The target is a glutathione S-transferase from a perching bird (Passeriformes), possibly just one domain of it. The site spans several helices and their neighbouring loops, mixing hydrophobic and charged side chains.

Target sequence: LFQQVPMVEIDGMKMVQTRAIANYISTKYNLYGKDLKERALIDMYVEGMFDLNELLMTYVIQPADKKEQHYANMMDKTENRYFPVFEKVLKDHGKDFLVGNQLSRADVQLLEIILMVEEWEPGILAKFPLLQVNEWAV

Starting minibinder, 85 residues: SQKKILLFIKNLYKKIKKAWKKGKIEEFLKKLEEEDDDDDDEKVKVYKDKKSGSYLIIYKSKDDILIFFLNKYGHIQIFLIPLKN

Predicted complex (target, then binder):
Amino acid sequence: LFQQVPMVEIDGMKMVQTRAIANYISTKYNLYGKDLKERALIDMYVEGMFDLNELLMTYVIQPADKKEQHYANMMDKTENRYFPVFEKVLKDHGKDFLVGNQLSRADVQLLEIILMVEEWEPGILAKFPLLQVNEWAV
Amino acid sequence: SQKKILLFIKNLYKKIKKAWKKGKIEEFLKKLEEEDDDDDDEKVKVYKDKKSGSYLIIYKSKDDILIFFLNKYGHIQIFLIPLKN
């Protein structure tokens, strides 16, 4: 039943444990780089992505008089802190993926964040051509 | 190729979000799960956590297992398990 995926244990877990689930899956199923250097890079990028994701996800629970300020802050951080870093990583490597010229958990999590942010700000990627290509590469 | 799965993820994400915004998420997920019952190569399982109001959507193909976690606010987290190197 859960031999391919620990579904039963995932079914009972709280939202706060999604990081543990992601770590388990990535470690077990070869999405965590080929060596310690790549794993360290993946960890570093993913921690930044968790920080941004948390900022984005808390928008809906902001008091009504704080939502506009929170929105401005999260879009400012996205455009001026987080996306430039990931764009530069792709630019410096000349590759389709963040680490090791191979799909890793970092790429999937970046796609998740891009899709969420574009839903709110469709033009956010105008300054980030490599993030655009990574999202639409076929 | 590894890029095809990213496109599939993007397309499925958009379908789920569209259904969520229209208030039709349970109808959509039920149909998604029913459509795979006859397909040996692809299986979909949907779990709902009644306490949190969250959905766990598991899409298994011959090449990948894809997991979407959808919370009560409509936010989606994505996990991918490749079945080949």

Structures are modelled, and every effect on binding comes from a calculation on the interface rather than an experiment. Each variant is built on the baseline, the best design so far. Residues are the binder's unless marked as the target's.

What happens with Lys10 to Arg, His75 to Gln and Leu80 to Tyr? Predicted affinity rises, and this variant becomes the baseline. On the fourth strand, Gln75 gives up His75's contact with target Val60 but hydrogen-bonds to the target's Met57 backbone, while the larger Tyr80 reaches target Leu103 as well as Val108. Arg10, in the first helix, packs more loosely than lysine did. The strand's gains may explain the result, though no substitution is isolated.

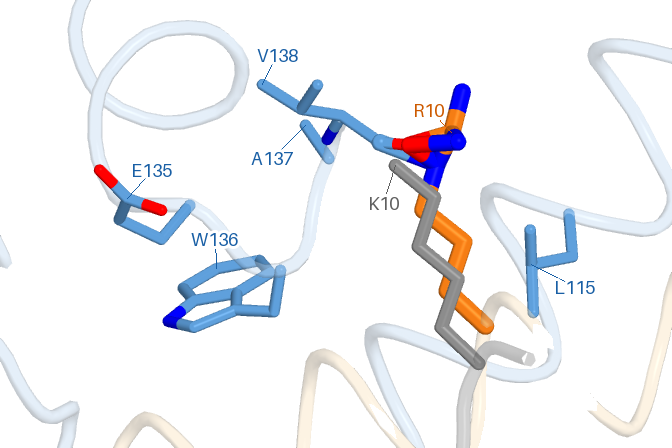
Lys10 to Arg near target Leu115 and Trp136, with the old side chain gray, the new one orange and target residues blue. These views use one predicted model apiece and draw its polar contacts as dashes; the text follows the consensus of the predictions, so the two can differ.

How about Arg10 to Lys, Gln75 to Gly and Asn85 to Arg? These are predicted to weaken binding sharply. Lys10 hydrogen-bonds to the target's Ala137 backbone, but Gly75 lets go of target Met57, Arg85 loses a hydrogen bond to target Gln102, and the binder shifts. Flexible glycine may also unsettle the strand.

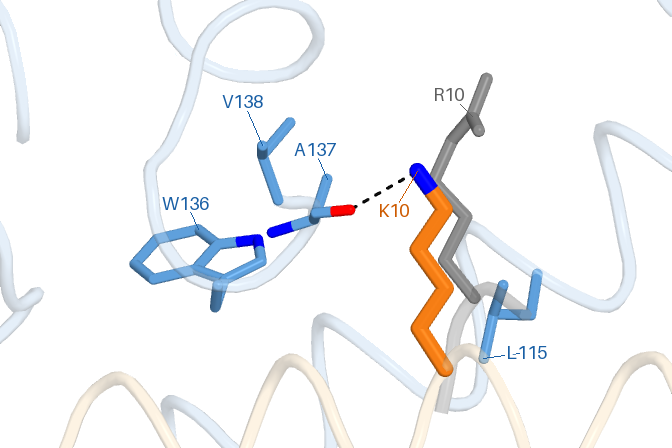
Arg10 to Lys near target Trp136 and Ala137.

What do Gln2 to His, Lys17 to Tyr and Ile78 to Val do? They are predicted to impair binding. His2 loses contact with target Gln102, and uncharged Tyr17 cannot keep the salt bridge to target Glu119. The shorter Val78 retains its backbone hydrogen bond to target Glu112 but no longer packs there or against target Val108.

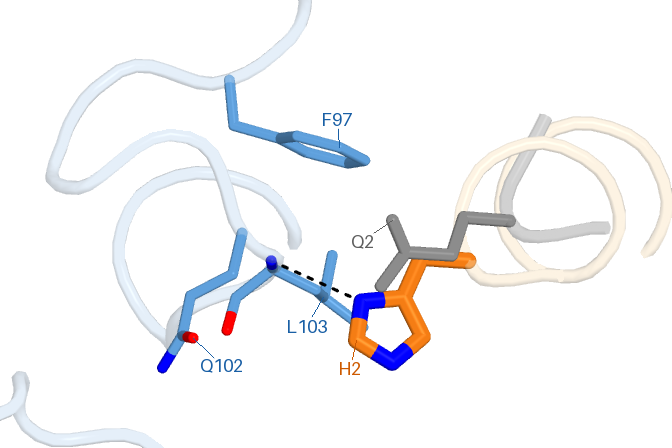
Gln2 to His near target Phe97, Gln102 and Leu103.

What follows from Lys3 to Tyr, Leu6 to Met, Lys21 to Met and Gln75 to Pro? Predicted affinity falls steeply. Tyr3 trades a salt bridge with target Asp96 for a hydrogen bond, Met6 touches more of the target, and Met21 makes no lasting contact. Pro75 loses the hydrogen bond to target Met57 and, lacking a backbone NH, may distort the strand.

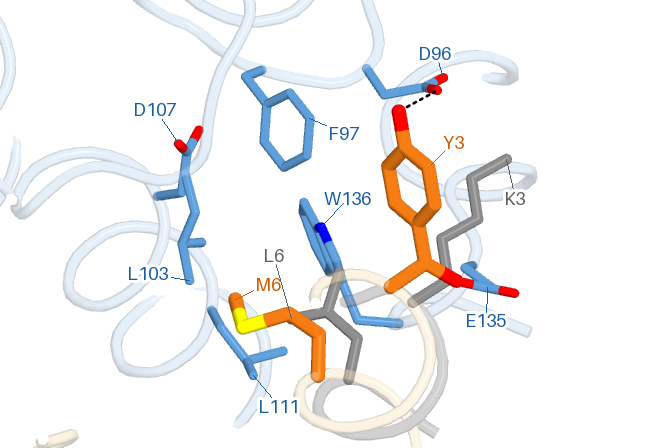
Leu6 to Met and Lys3 to Tyr near target Asp96, Phe97, Leu103 and Leu111.

And Gln75 to Ser with Leu83 to Met? The pair is predicted to weaken binding greatly. Serine seems too short to hold target Met57, and Met83, in the tail loop, only grazes target Tyr29, where leucine packed. The binder shifts, and Ile5 and Ile9 lose hydrophobic contacts.

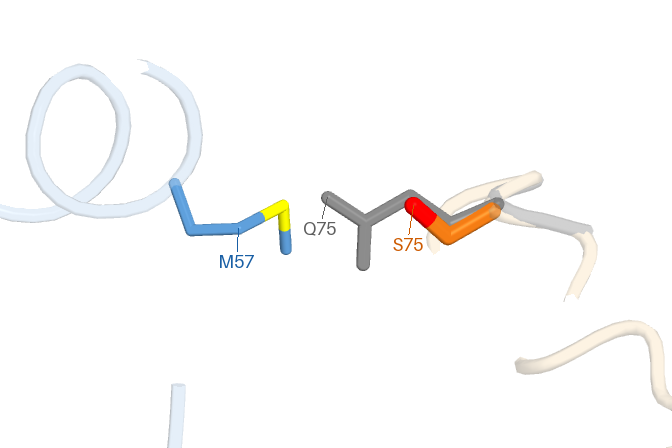
Gln75 to Ser near target Met57, with the old binder overlaid on the new pose.

What comes of Arg10 to Ala and Gln75 to Asn? Predicted affinity is about unchanged, so the baseline stays. Ala10 packs against target Leu115, which arginine only brushed. Asn75 loses the hydrogen bond but still lies against target Met57, suggesting that this bond is dispensable.

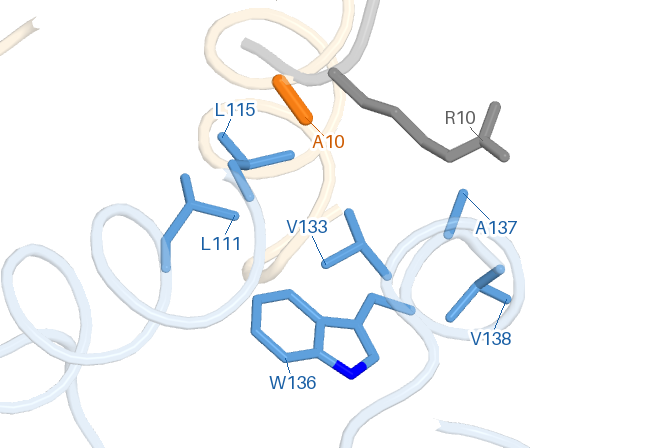
Arg10 to Ala near target Leu111, Leu115 and Trp136.

How do Lys21 to Arg, Tyr73 to Arg and Asn85 to Gln fare? Predicted affinity falls. Arg21 loses a faint contact, and Gln85 moves its hydrogen bond from target Gln102 to the target's Tyr29 backbone. Arg73, in a loop, gives up the aromatic ring's packing against target Val60 and Ile61, a hydrophobic patch that probably suits a charge poorly.

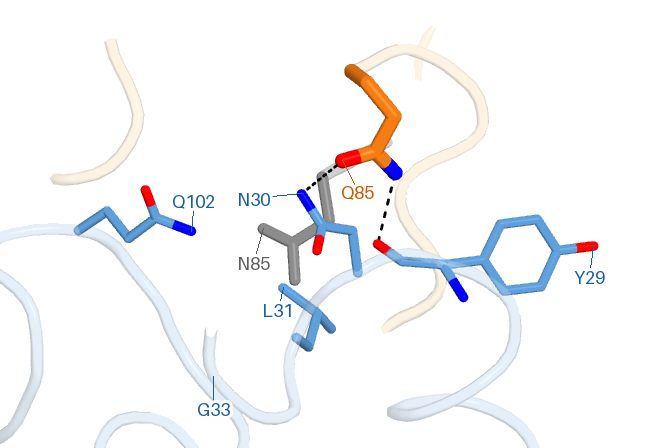
Asn85 to Gln near target Tyr29 and Gln102.

What about Arg10 to Gly with Ile76 to Asn? This variant is predicted to impair binding severely. Both old residues touched the target only lightly, and Asn76 even adds a hydrogen bond to target Glu112. The cost may be structural, since glycine favors helices less than alanine does, and asparagine suits strands less than isoleucine.

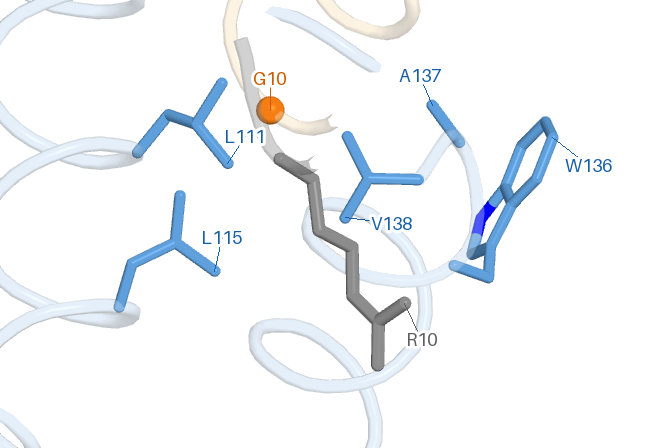
Arg10 to Gly near target Leu111, Leu115 and Val138.

What results from Leu6 to Phe, Ile9 to Tyr, Lys21 to Asn and Ile76 to Arg? Predicted affinity drops heavily, and the modelled placement is too uncertain to read new contacts. Leu6 and Ile9 had fitted against target Leu103, Val108 and Leu111, where aromatic rings may be too bulky, but any of the substitutions could be responsible.

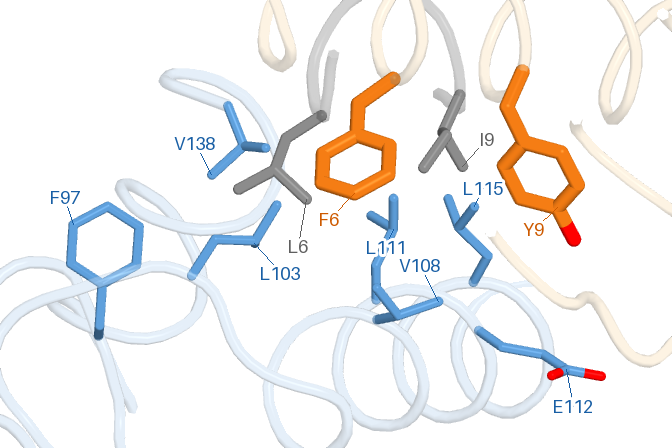
Leu6 to Phe and Ile9 to Tyr near target Leu103, Val108 and Leu111.

What if Lys3 goes to Tyr and Ile9 to Val? Predicted binding holds about level, and neither is kept. Tyr3 replaces the salt bridge to target Asp96 with a hydrogen bond and packs against target Phe97 and Val138. This may offset Val9, which keeps target Leu111 but no longer reaches Val108.

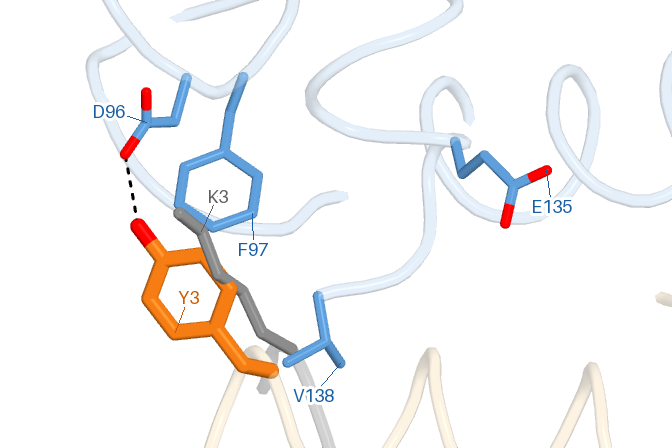
Lys3 to Tyr near target Asp96, Phe97 and Val138.

Do Lys31 to Glu, Pro82 to Gln and Lys84 to Asn matter? They make little difference to predicted affinity, and the baseline stands. Positions 31 and 84 have no stable target contact before or after. Gln82 exchanges proline's light touch on target Leu31 for a hydrogen bond to the target's Leu103 backbone.

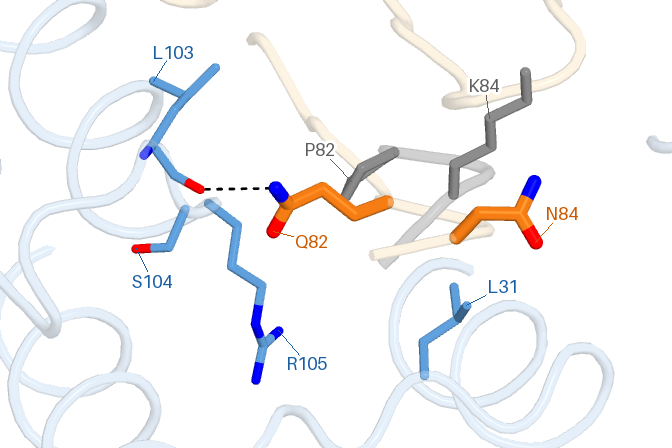
Pro82 to Gln and Lys84 to Asn near target Leu31 and Leu103.

Where do Ile5 to Val and Lys48 to Tyr lead? They are predicted to strengthen binding, and both enter the baseline. Val5 rests on target Leu103 as isoleucine did, and position 48, on the first strand, stays off the interface. The contacts do not explain the gain.

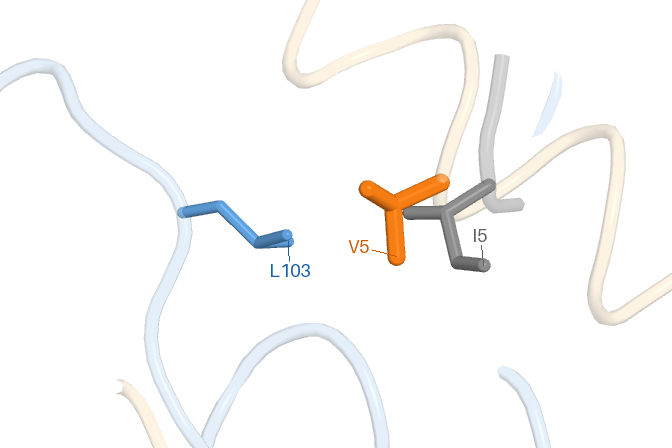
Ile5 to Val near target Leu103.

What do Leu7 to Val, Ile16 to Met, Lys17 to Arg and Pro82 to Gln bring? Predicted affinity rises, and all are carried forward. Val7 brushes target Trp136, Met16 stays clear of the target, and Arg17 keeps the salt bridge to target Glu119, now joined by Lys21. Gln82, where proline packed against target Leu31, makes backbone hydrogen bonds with target Asn30 and Leu31 and touches Tyr32. Its backbone NH may help, but the same substitution came earlier in a neutral variant, so context seems to matter.

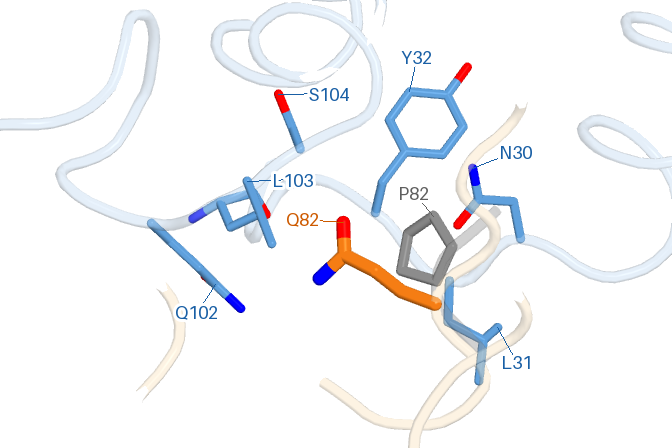
Pro82 to Gln near target Asn30, Leu31 and Tyr32.

How do Asp49 to Asn and Ile81 to Lys turn out? The pair is predicted to impair binding. Asn49 loses only a slight touch on target Met7. Lys81 keeps target Tyr29 and picks up Ser26 but leaves Ile25 and Asn30, so this spot probably prefers a branched hydrophobic side chain.

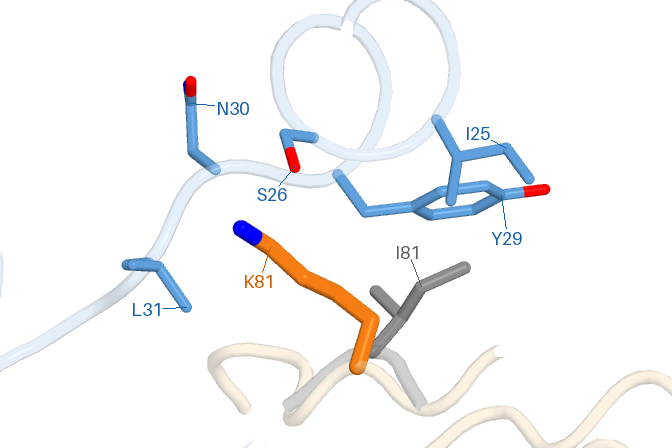
Ile81 to Lys near target Ile25, Ser26 and Tyr29.

What is the effect of Lys21 to Leu and Lys72 to Asp? Predicted affinity falls. Asp72 turns a marginal loop contact into a salt bridge with target Lys14, but Leu21 forfeits the one with target Glu119. Ile81 and Gln82 also lose their contacts with target Asn30, and the new charge pair apparently does not compensate.

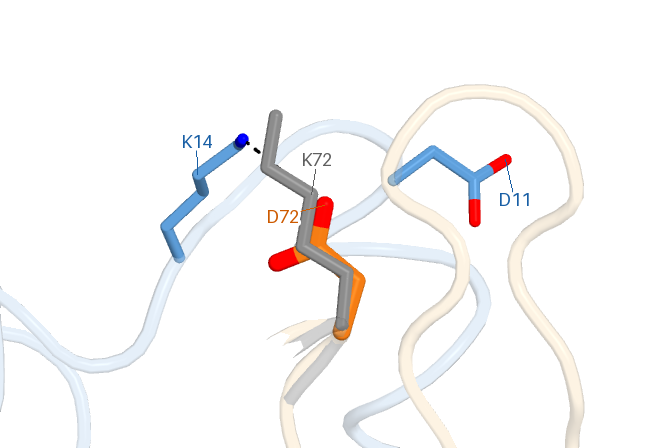
Lys72 to Asp near target Asp11 and Lys14.

And Val7 to Ile with Ile76 to Phe? These are predicted to weaken binding. Ile7 packs against target Val138 where valine skimmed Trp136, and Phe76 engages target Glu112 and Met116 no better than isoleucine. Gln82 loses target Tyr32, but with gains elsewhere the contacts offer no clear explanation.

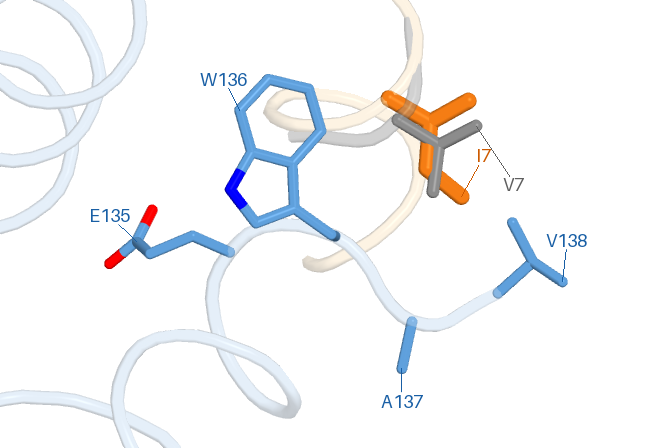
Val7 to Ile near target Trp136 and Val138.

The best design overall carries Val5, Val7, Arg10, Met16, Arg17, Tyr48, Gln75, Tyr80 and Gln82. It is predicted to bind far more strongly than the start, with a confidently modelled interface.

Its sequence: SQKKVLVFIRNLYKKMRKAWKKGKIEEFLKKLEEEDDDDDDEKVKVYYDKKSGSYLIIYKSKDDILIFFLNKYGQIQIFYIQLKN

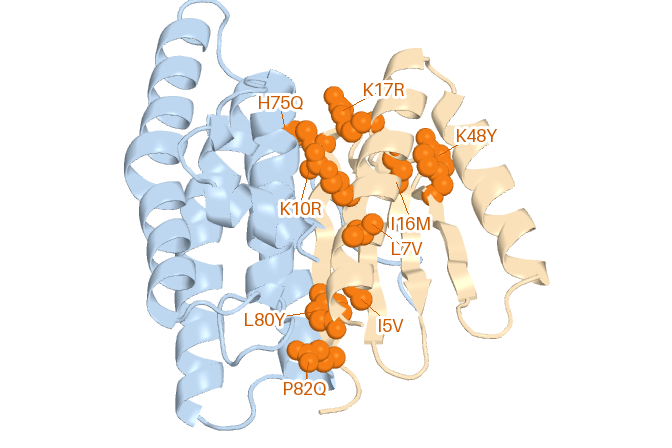
The final complex, with the target pale blue, the binder pale orange and side chains that differ from the start as orange spheres.

What does this target want from a binder? The predictions favor a helix with aliphatic side chains at 5, 6 and 9 against target Leu103, Val108 and Leu111, and positive charges at 17 and 21 facing target Glu119. Arg10 ends up paired with target Glu118 and Glu135, though a variant with alanine there held level. Along the fourth strand and the loop before it, they favor Tyr73 against target Val60 and Ile61, an amide side chain at 75 reaching target Met57, hydrophobic residues from 78 to 81, and a backbone at 82 that can pair with target Asn30 and Leu31.

They disfavor glycine at 10, glycine, serine or proline at 75, aromatic bulk at 6 and 9, positive charges at 73 and 81, and replacing Ile76. These substitutions were all tested alongside others, so each warning is an inference.